Minibinder variants against a polymerase beta nucleotidyltransferase domain

The target was the polymerase beta nucleotidyltransferase domain-containing protein from Desulfurobacteriaceae.

Target sequence: MPLDLSIDREKEERFLEELRRIVLDLLNGKDCKVFLFGSRARGDYRRSSDADIAVEGLSEEEFKRFKRSLDELVEESFIPFTVDVVDLSRASDSLKEVVLKEGIEWK

Starting binder sequence: HPMSEEEEERRRIFIILLIMYISLMAQIREYKAKIKNSGSGDRERYEKILASLQSQLRQVKDLLFYNFGDEVKALAAALAQ

The predicted pose of the binder on its target:
Amino acid sequence: MPLDLSIDREKEERFLEELRRIVLDLLNGKDCKVFLFGSRARGDYRRSSDADIAVEGLSEEEFKRFKRSLDELVEESFIPFTVDVVDLSRASDSLKEVVLKEGIEWK
Amino acid sequence: HPMSEEEEERRRIFIILLIMYISLMAQIREYKAKIKNSGSGDRERYEKILASLQSQLRQVKDLLFYNFGDEVKALAAALAQ
């Protein structure tokens, strides 16, 4: 079979690690917290599921610059999935509770 | 030694996906430039086209980098020398 469409956990982990490296490089030196949440944090993700990232402690302007830079770098990378970034500092209480319950701290 | 039929099919698919990837990246660059340089009222329309191209790019990246990630890295390294 020339193409395999099934999930490969090792490849998914490599893509996610590439994302983690990009995020941490962009936020190097910033006093903020970063969490992975959603299906990849729970472990019930499917092939190329979105990656859900929450960031707390950036100003609104800093968050917008971060999101723009991240989107550009992900597009240029090998990462094949959408990266959803939320500003935890301005998020609803229900979303904050989700991140607290299941989030994996990256920074 | 001659390649098997499966190896030949895999190679053709890899080349097709590379061509699609290069074409999508070029179109995305073009529409980003249109949005940046726009003096017209078409900004929202260009942004919708850009979003569609980006969605197509993610689909091509999934097929290309999931199945041929090592081949792409090897090709890139060979071209950079």

All structures and outcomes here were computed, not measured in an assay.

1. S40G removed a serine side chain in binder helix 2 that had no lasting contact with the target. The mutation was predicted to be neutral, and the starting binder remained the working design. Glycine made no contact either, so the position was probably too remote to matter.

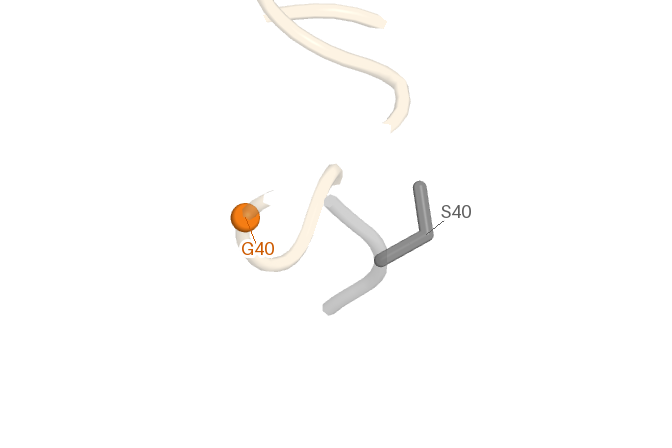
S40G, with the old binder overlaid on the new pose, the old residue gray and the new orange; target residues, blue in other close-ups, are too distant to appear. These views use one predicted model apiece and draw its polar contacts as dashes; only those that persist from model to model count as bonds in the text.

2. D62G removed a helix 2 aspartate that formed a salt bridge with target R47 and a hydrogen bond with target S48. The modelled interface held steady, and the mutation was not kept. The glycine backbone hydrogen-bonded to target R47, perhaps offsetting the lost charge pair.

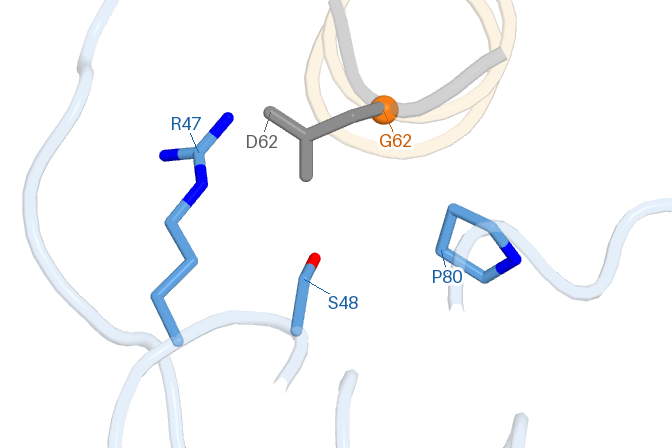
D62G beside target R47, S48 and P80.

3. D62E lengthened the same acidic partner of target R47 and S48. It was predicted to be neutral, so aspartate stayed. Glutamate preserved both interactions and lay against target S48 and P80, but the extra reach apparently offered no advantage.

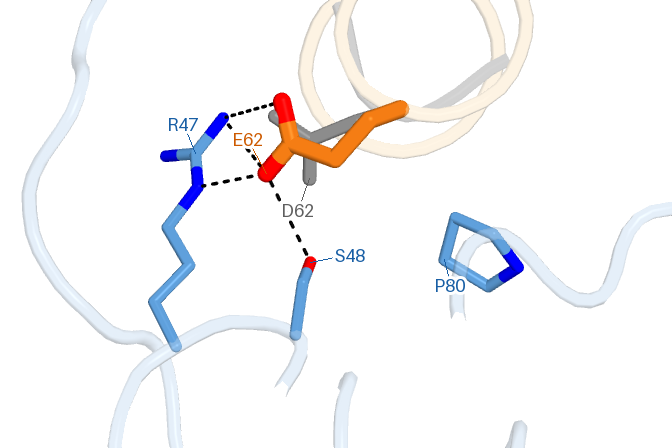
D62E with target R47, S48 and P80.

4. Y21L replaced a helix 1 tyrosine that only grazed target E76. The modelled interface was about as good as before, and tyrosine was retained. Leucine made no stable contact, suggesting that the original touch contributed little.

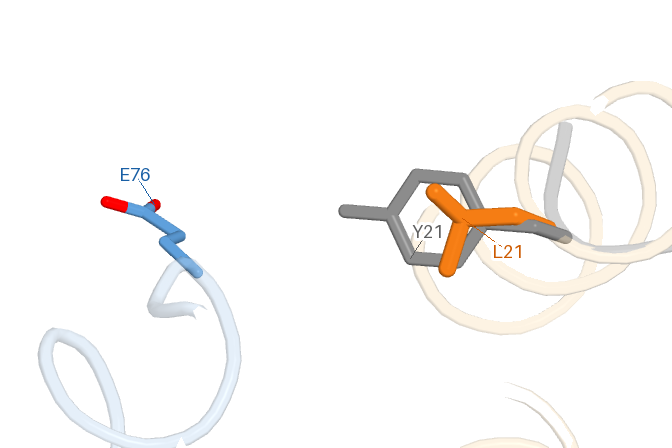
Y21L near target E76.

5. D70E extended a helix 3 aspartate with no regular target partner. The predicted effect was neutral, leaving the working design unchanged. Glutamate kept the charge and also found no partner, which probably explains the result.

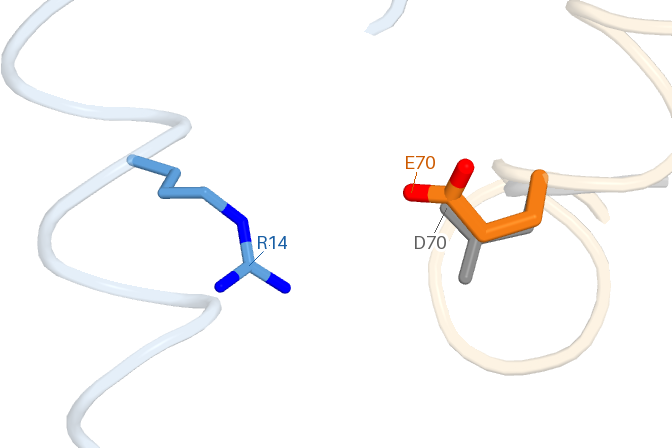
D70E near target R14.

6. K32Y, N67Y and K73W introduced an aromatic residue into each helix. Binder K32 had formed a salt bridge with target E75, N67 had touched target L3 and hydrogen-bonded to the target D4 backbone, and K73 had rested on target F78. The modelled interface deteriorated sharply, and the variant was dropped. Y32 hydrogen-bonded to target E75, Y67 kept target L3 but bonded to the target P2 backbone instead, and W73 made no lasting contact. Losing the salt bridge or accommodating the rings may have been costly, but no mutation was tested alone.

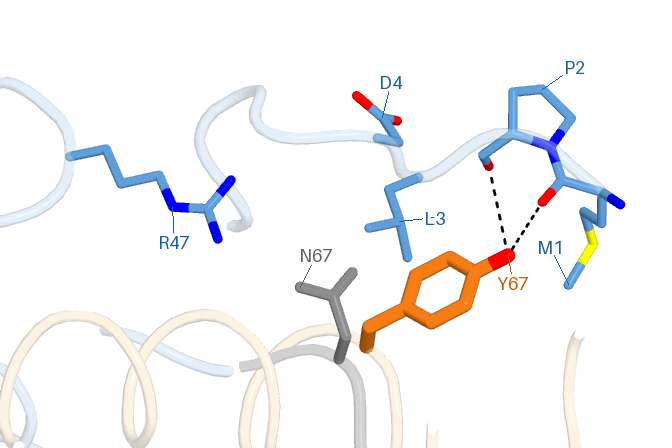
N67Y among target M1, P2, L3, D4 and R47.

7. L63E put a charge on a helix 2 position that lightly brushed target L3 and L5. It was predicted to destabilize the complex and was discarded. Glutamate had no steady partner, and binder K73 came close to the like-charged target R14. A carboxylate probably suited the neighboring target leucines poorly.

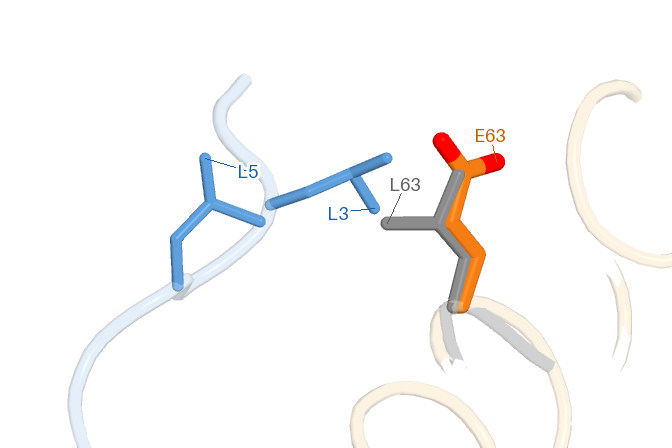
L63E beside target L3 and L5.

8. F65Q replaced a helix 2 phenylalanine that lay against target F15 and F78. The modelled interface improved, and this variant became the working design. Glutamine kept both contacts and added a hydrogen bond to the target F78 backbone. Binder Y21 also engaged target E76 and F78, while binder E6, E9 and R10 lost their earlier contacts with the target's first two residues. Glutamine's likely advantage was that it could reach both rings while satisfying a polar backbone group.

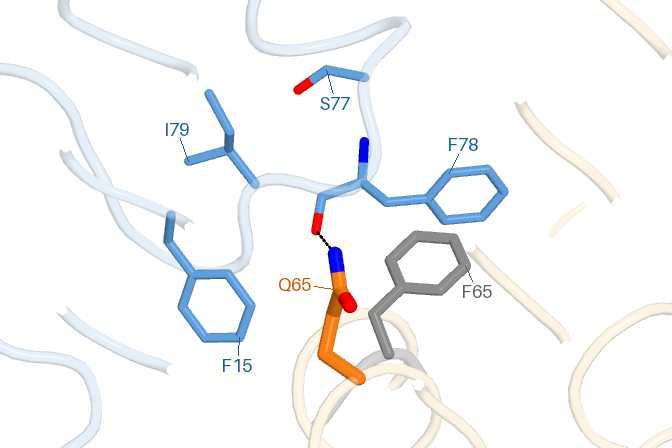
F65Q with target F15, S77, F78 and I79.

9. L57N, K61E and Q65H all altered helix 2. L57 had grazed target E75, and Q65 had held target F15 and F78. K61 had hydrogen-bonded to the backbone of target V74, E75, S77 and I79 while lying against target F78 and P80. The combination was predicted to be strongly deleterious and was rejected. The binder could not be placed reliably, so its new contacts were unknown. K61E is a plausible cause, since glutamate cannot donate hydrogen bonds to backbone carbonyls as lysine does, but its effect was not isolated.

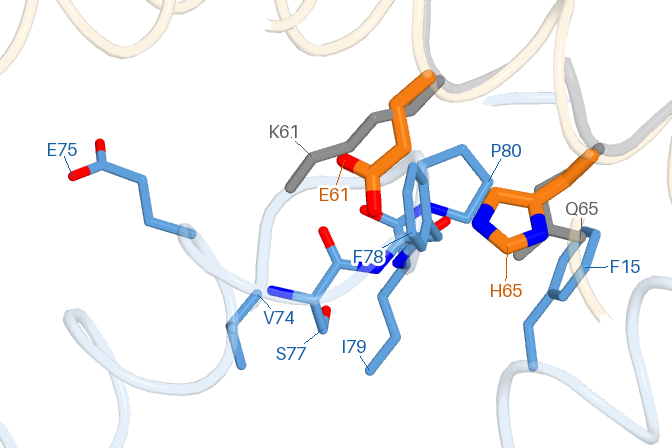
K61E and Q65H overlaid on the earlier design's pose, with target F15, V74, E75, S77, F78, I79 and P80.

10. I13M, L63M and F68I exchanged hydrophobic residues facing the target's N-terminus. Binder I13 had brushed target M1, L63 had contacted target L3, and F68, in the loop after helix 2, had rested on target M1. The modelled interface deteriorated, and none was kept. All three replacements lacked steady contacts, and binder Q65 no longer packed against target F78. Shape may therefore have mattered here as well as hydrophobicity.

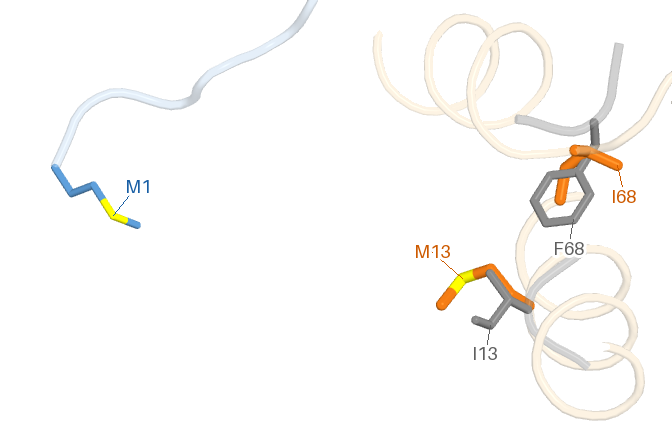
I13M and F68I near target M1.

11. E9G, R58K and F68I were combined. Binder E9 had hydrogen-bonded to the backbone of target M1, a residue that F68 also touched. R58 had lain along target P80, F81 and T82, hydrogen-bonding to the last. The variant was predicted to destabilize the complex greatly and was set aside. K58 retained only the target F81 contact and T82 bond, while G9 and I68 were disengaged. Reduced packing and a helix-weakening glycine could both have contributed.

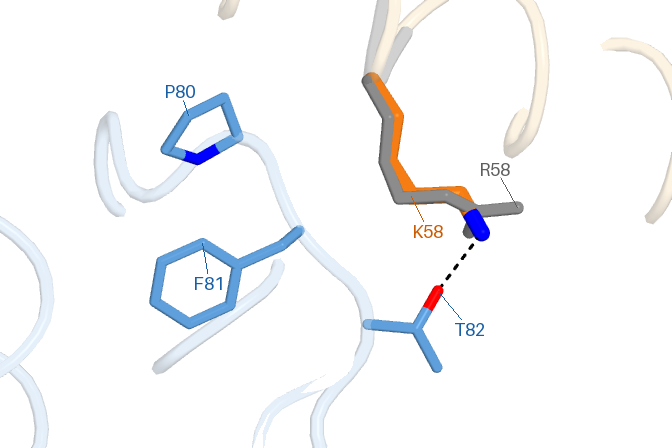
R58K against target P80, F81 and T82.

12. E8Q and R12I changed helix 1 residues without target partners, while A76K replaced a helix 3 alanine touching target F78. Together they were predicted to be neutral and were not adopted. K76 kept that contact and formed a salt bridge with target E18. The new pair brought no evident gain, possibly because water competes well for such charges.

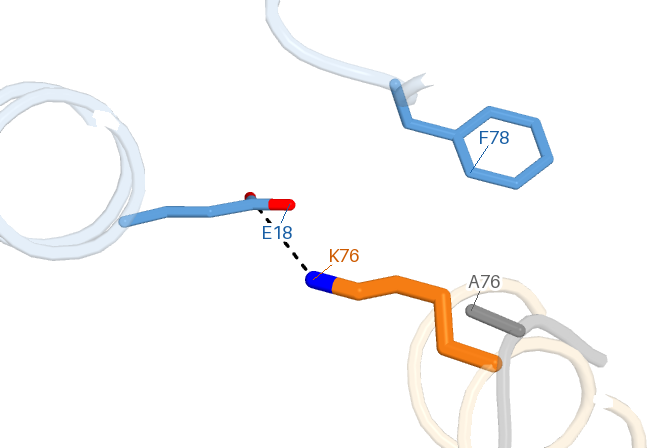
A76K with target E18 and F78.

13. E9K and R10K changed two binder residues contacting target M1, and Q65E replaced the amide bonded to the target F78 backbone. The modelled interface deteriorated, so the working design stood. Neither lysine engaged the target. E65 still touched target F15 and F78, and its backbone bonded to target K11, but the bond to F78 was gone. This fits a preference for a hydrogen-bond donor at 65, although the lysines may share responsibility.

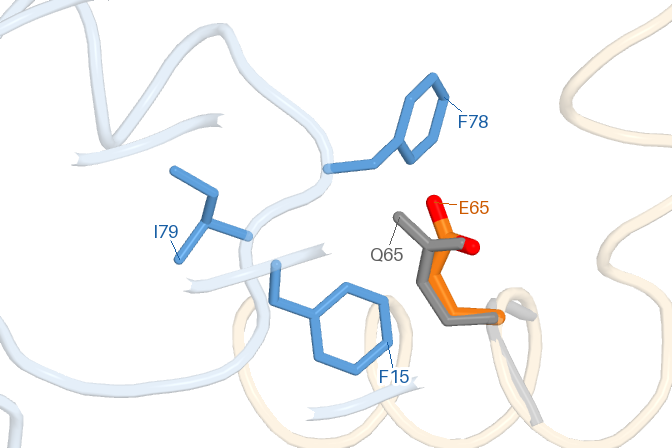
Q65E beside target F15, F78 and I79.

14. I28M, R29A and L64M came together. Binder I28 had skimmed target E75, R29 had no stable partner, and L64 had contacted target F78. The modelled interface neither improved nor deteriorated appreciably, and the variant was not retained. M28 packed against target E75 and M64 against target F78. Binder Y21 and K61 lost bonds to the backbone of target E76 and I79, respectively, perhaps cancelling any packing gain.

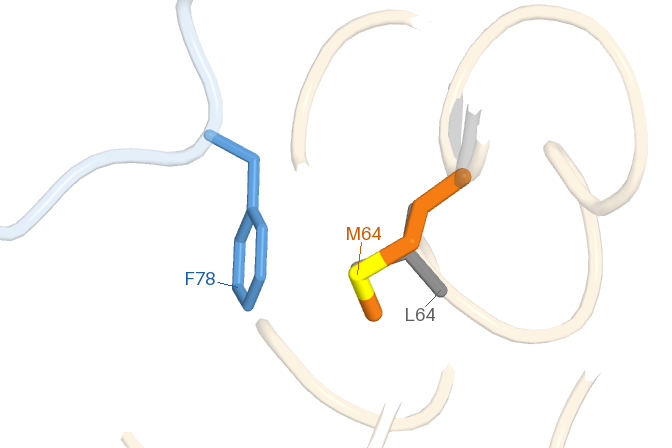
L64M against target F78.

15. M25R replaced a helix 1 methionine resting on target E76, while K48R and S55K changed helix 2 residues with no persistent contacts. The set was predicted to be neutral and was not carried forward. R25 touched target E76 without forming a salt bridge, and the other two stayed unengaged, so the added charge apparently went unused.

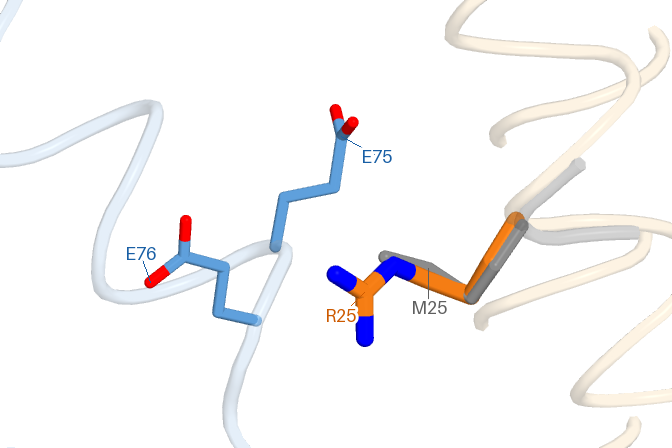
M25R near target E75 and E76.

16. K32N, K61E and L64N replaced, respectively, the salt-bridge partner of target E75, the lysine bonded to the target backbone, and a leucine against target F78. The predicted effect was severely deleterious, and the variant was dropped. No trustworthy pose emerged from which to read contacts. Variant 9 had behaved likewise, strengthening suspicion of the shared K61E, though both asparagines also replaced interface residues.

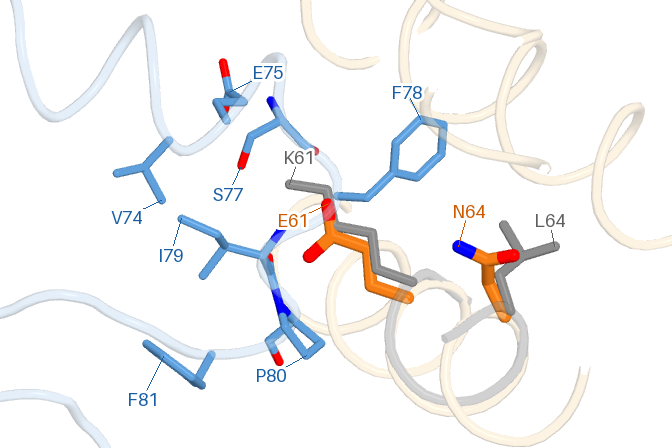
K61E and L64N overlaid on the earlier design's pose, with target V74, E75 and S77 through F81.

17. R29A, L64M and G69P were combined, the last at the start of helix 3. Of the old residues, only L64 had a steady contact, with target F78. The variant was predicted to be beneficial and became the working design. M64 kept that contact, P69 met target K11, and binder L75 and L79 joined the packing around target F78. The hydrogen bonds lost in variant 14 were lost again. Since that neutral variant shared R29A and L64M, proline may have helped by positioning helix 3, but it was never tested alone.

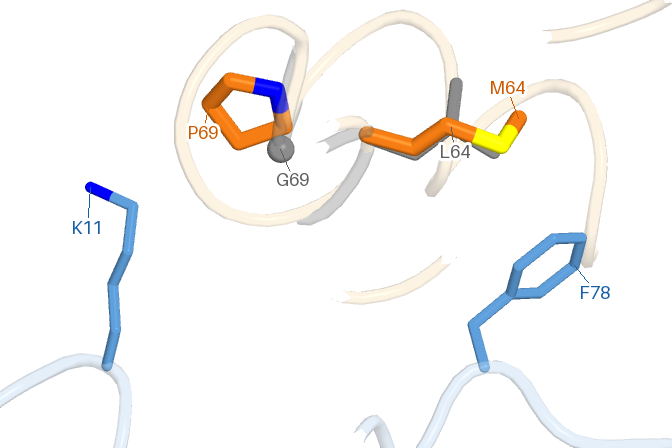
L64M and G69P with target K11 and F78.

Variant 17 was the best design overall. It carried R29A, L64M, F65Q and G69P, and its confidently modelled interface was greatly improved over the start.

Final binder sequence: HPMSEEEEERRRIFIILLIMYISLMAQIAEYKAKIKNSGSGDRERYEKILASLQSQLRQVKDLMQYNFPDEVKALAAALAQ

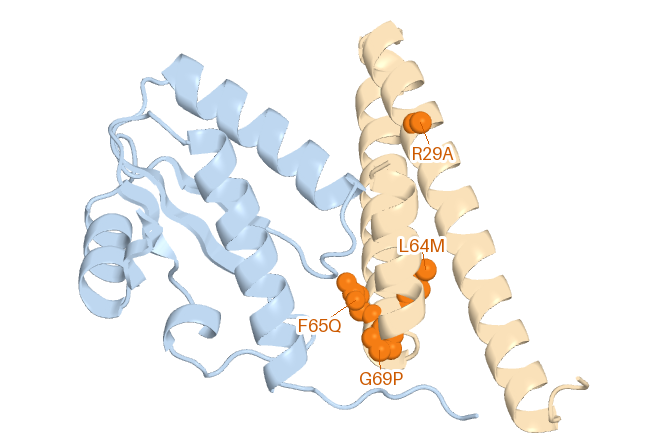
The final complex, with the target pale blue, the binder pale orange and side chains that differ from the start as orange spheres.

The predictions favored a binder built around target F78 and its loop. Lysine at binder position 61 and glutamine at 65 hydrogen-bonded to the target backbone there, while binder Y21, M64, V72, L75, A76 and L79 supplied nonpolar packing around F78. Glutamine at 65 was the only gain isolated by a single mutation, with less direct support for proline at 69. Around this center, binder K32 and Q54 engaged target E75, and the long arginine at 58 spanned target P80 to T82. Binder Y66, never varied, lay across target K11, F15 and R47, while binder L63 and N67 contacted target L3.

The predictions argued against an acid at binder position 63 and, from combined mutations only, against acids at 61 or 65, aromatics at 32, 67 and 73, lysine at 58 and isoleucine at 68. Position 62 tolerated both glycine and glutamate, and extra positive charge at 25 or 76 brought no predicted benefit.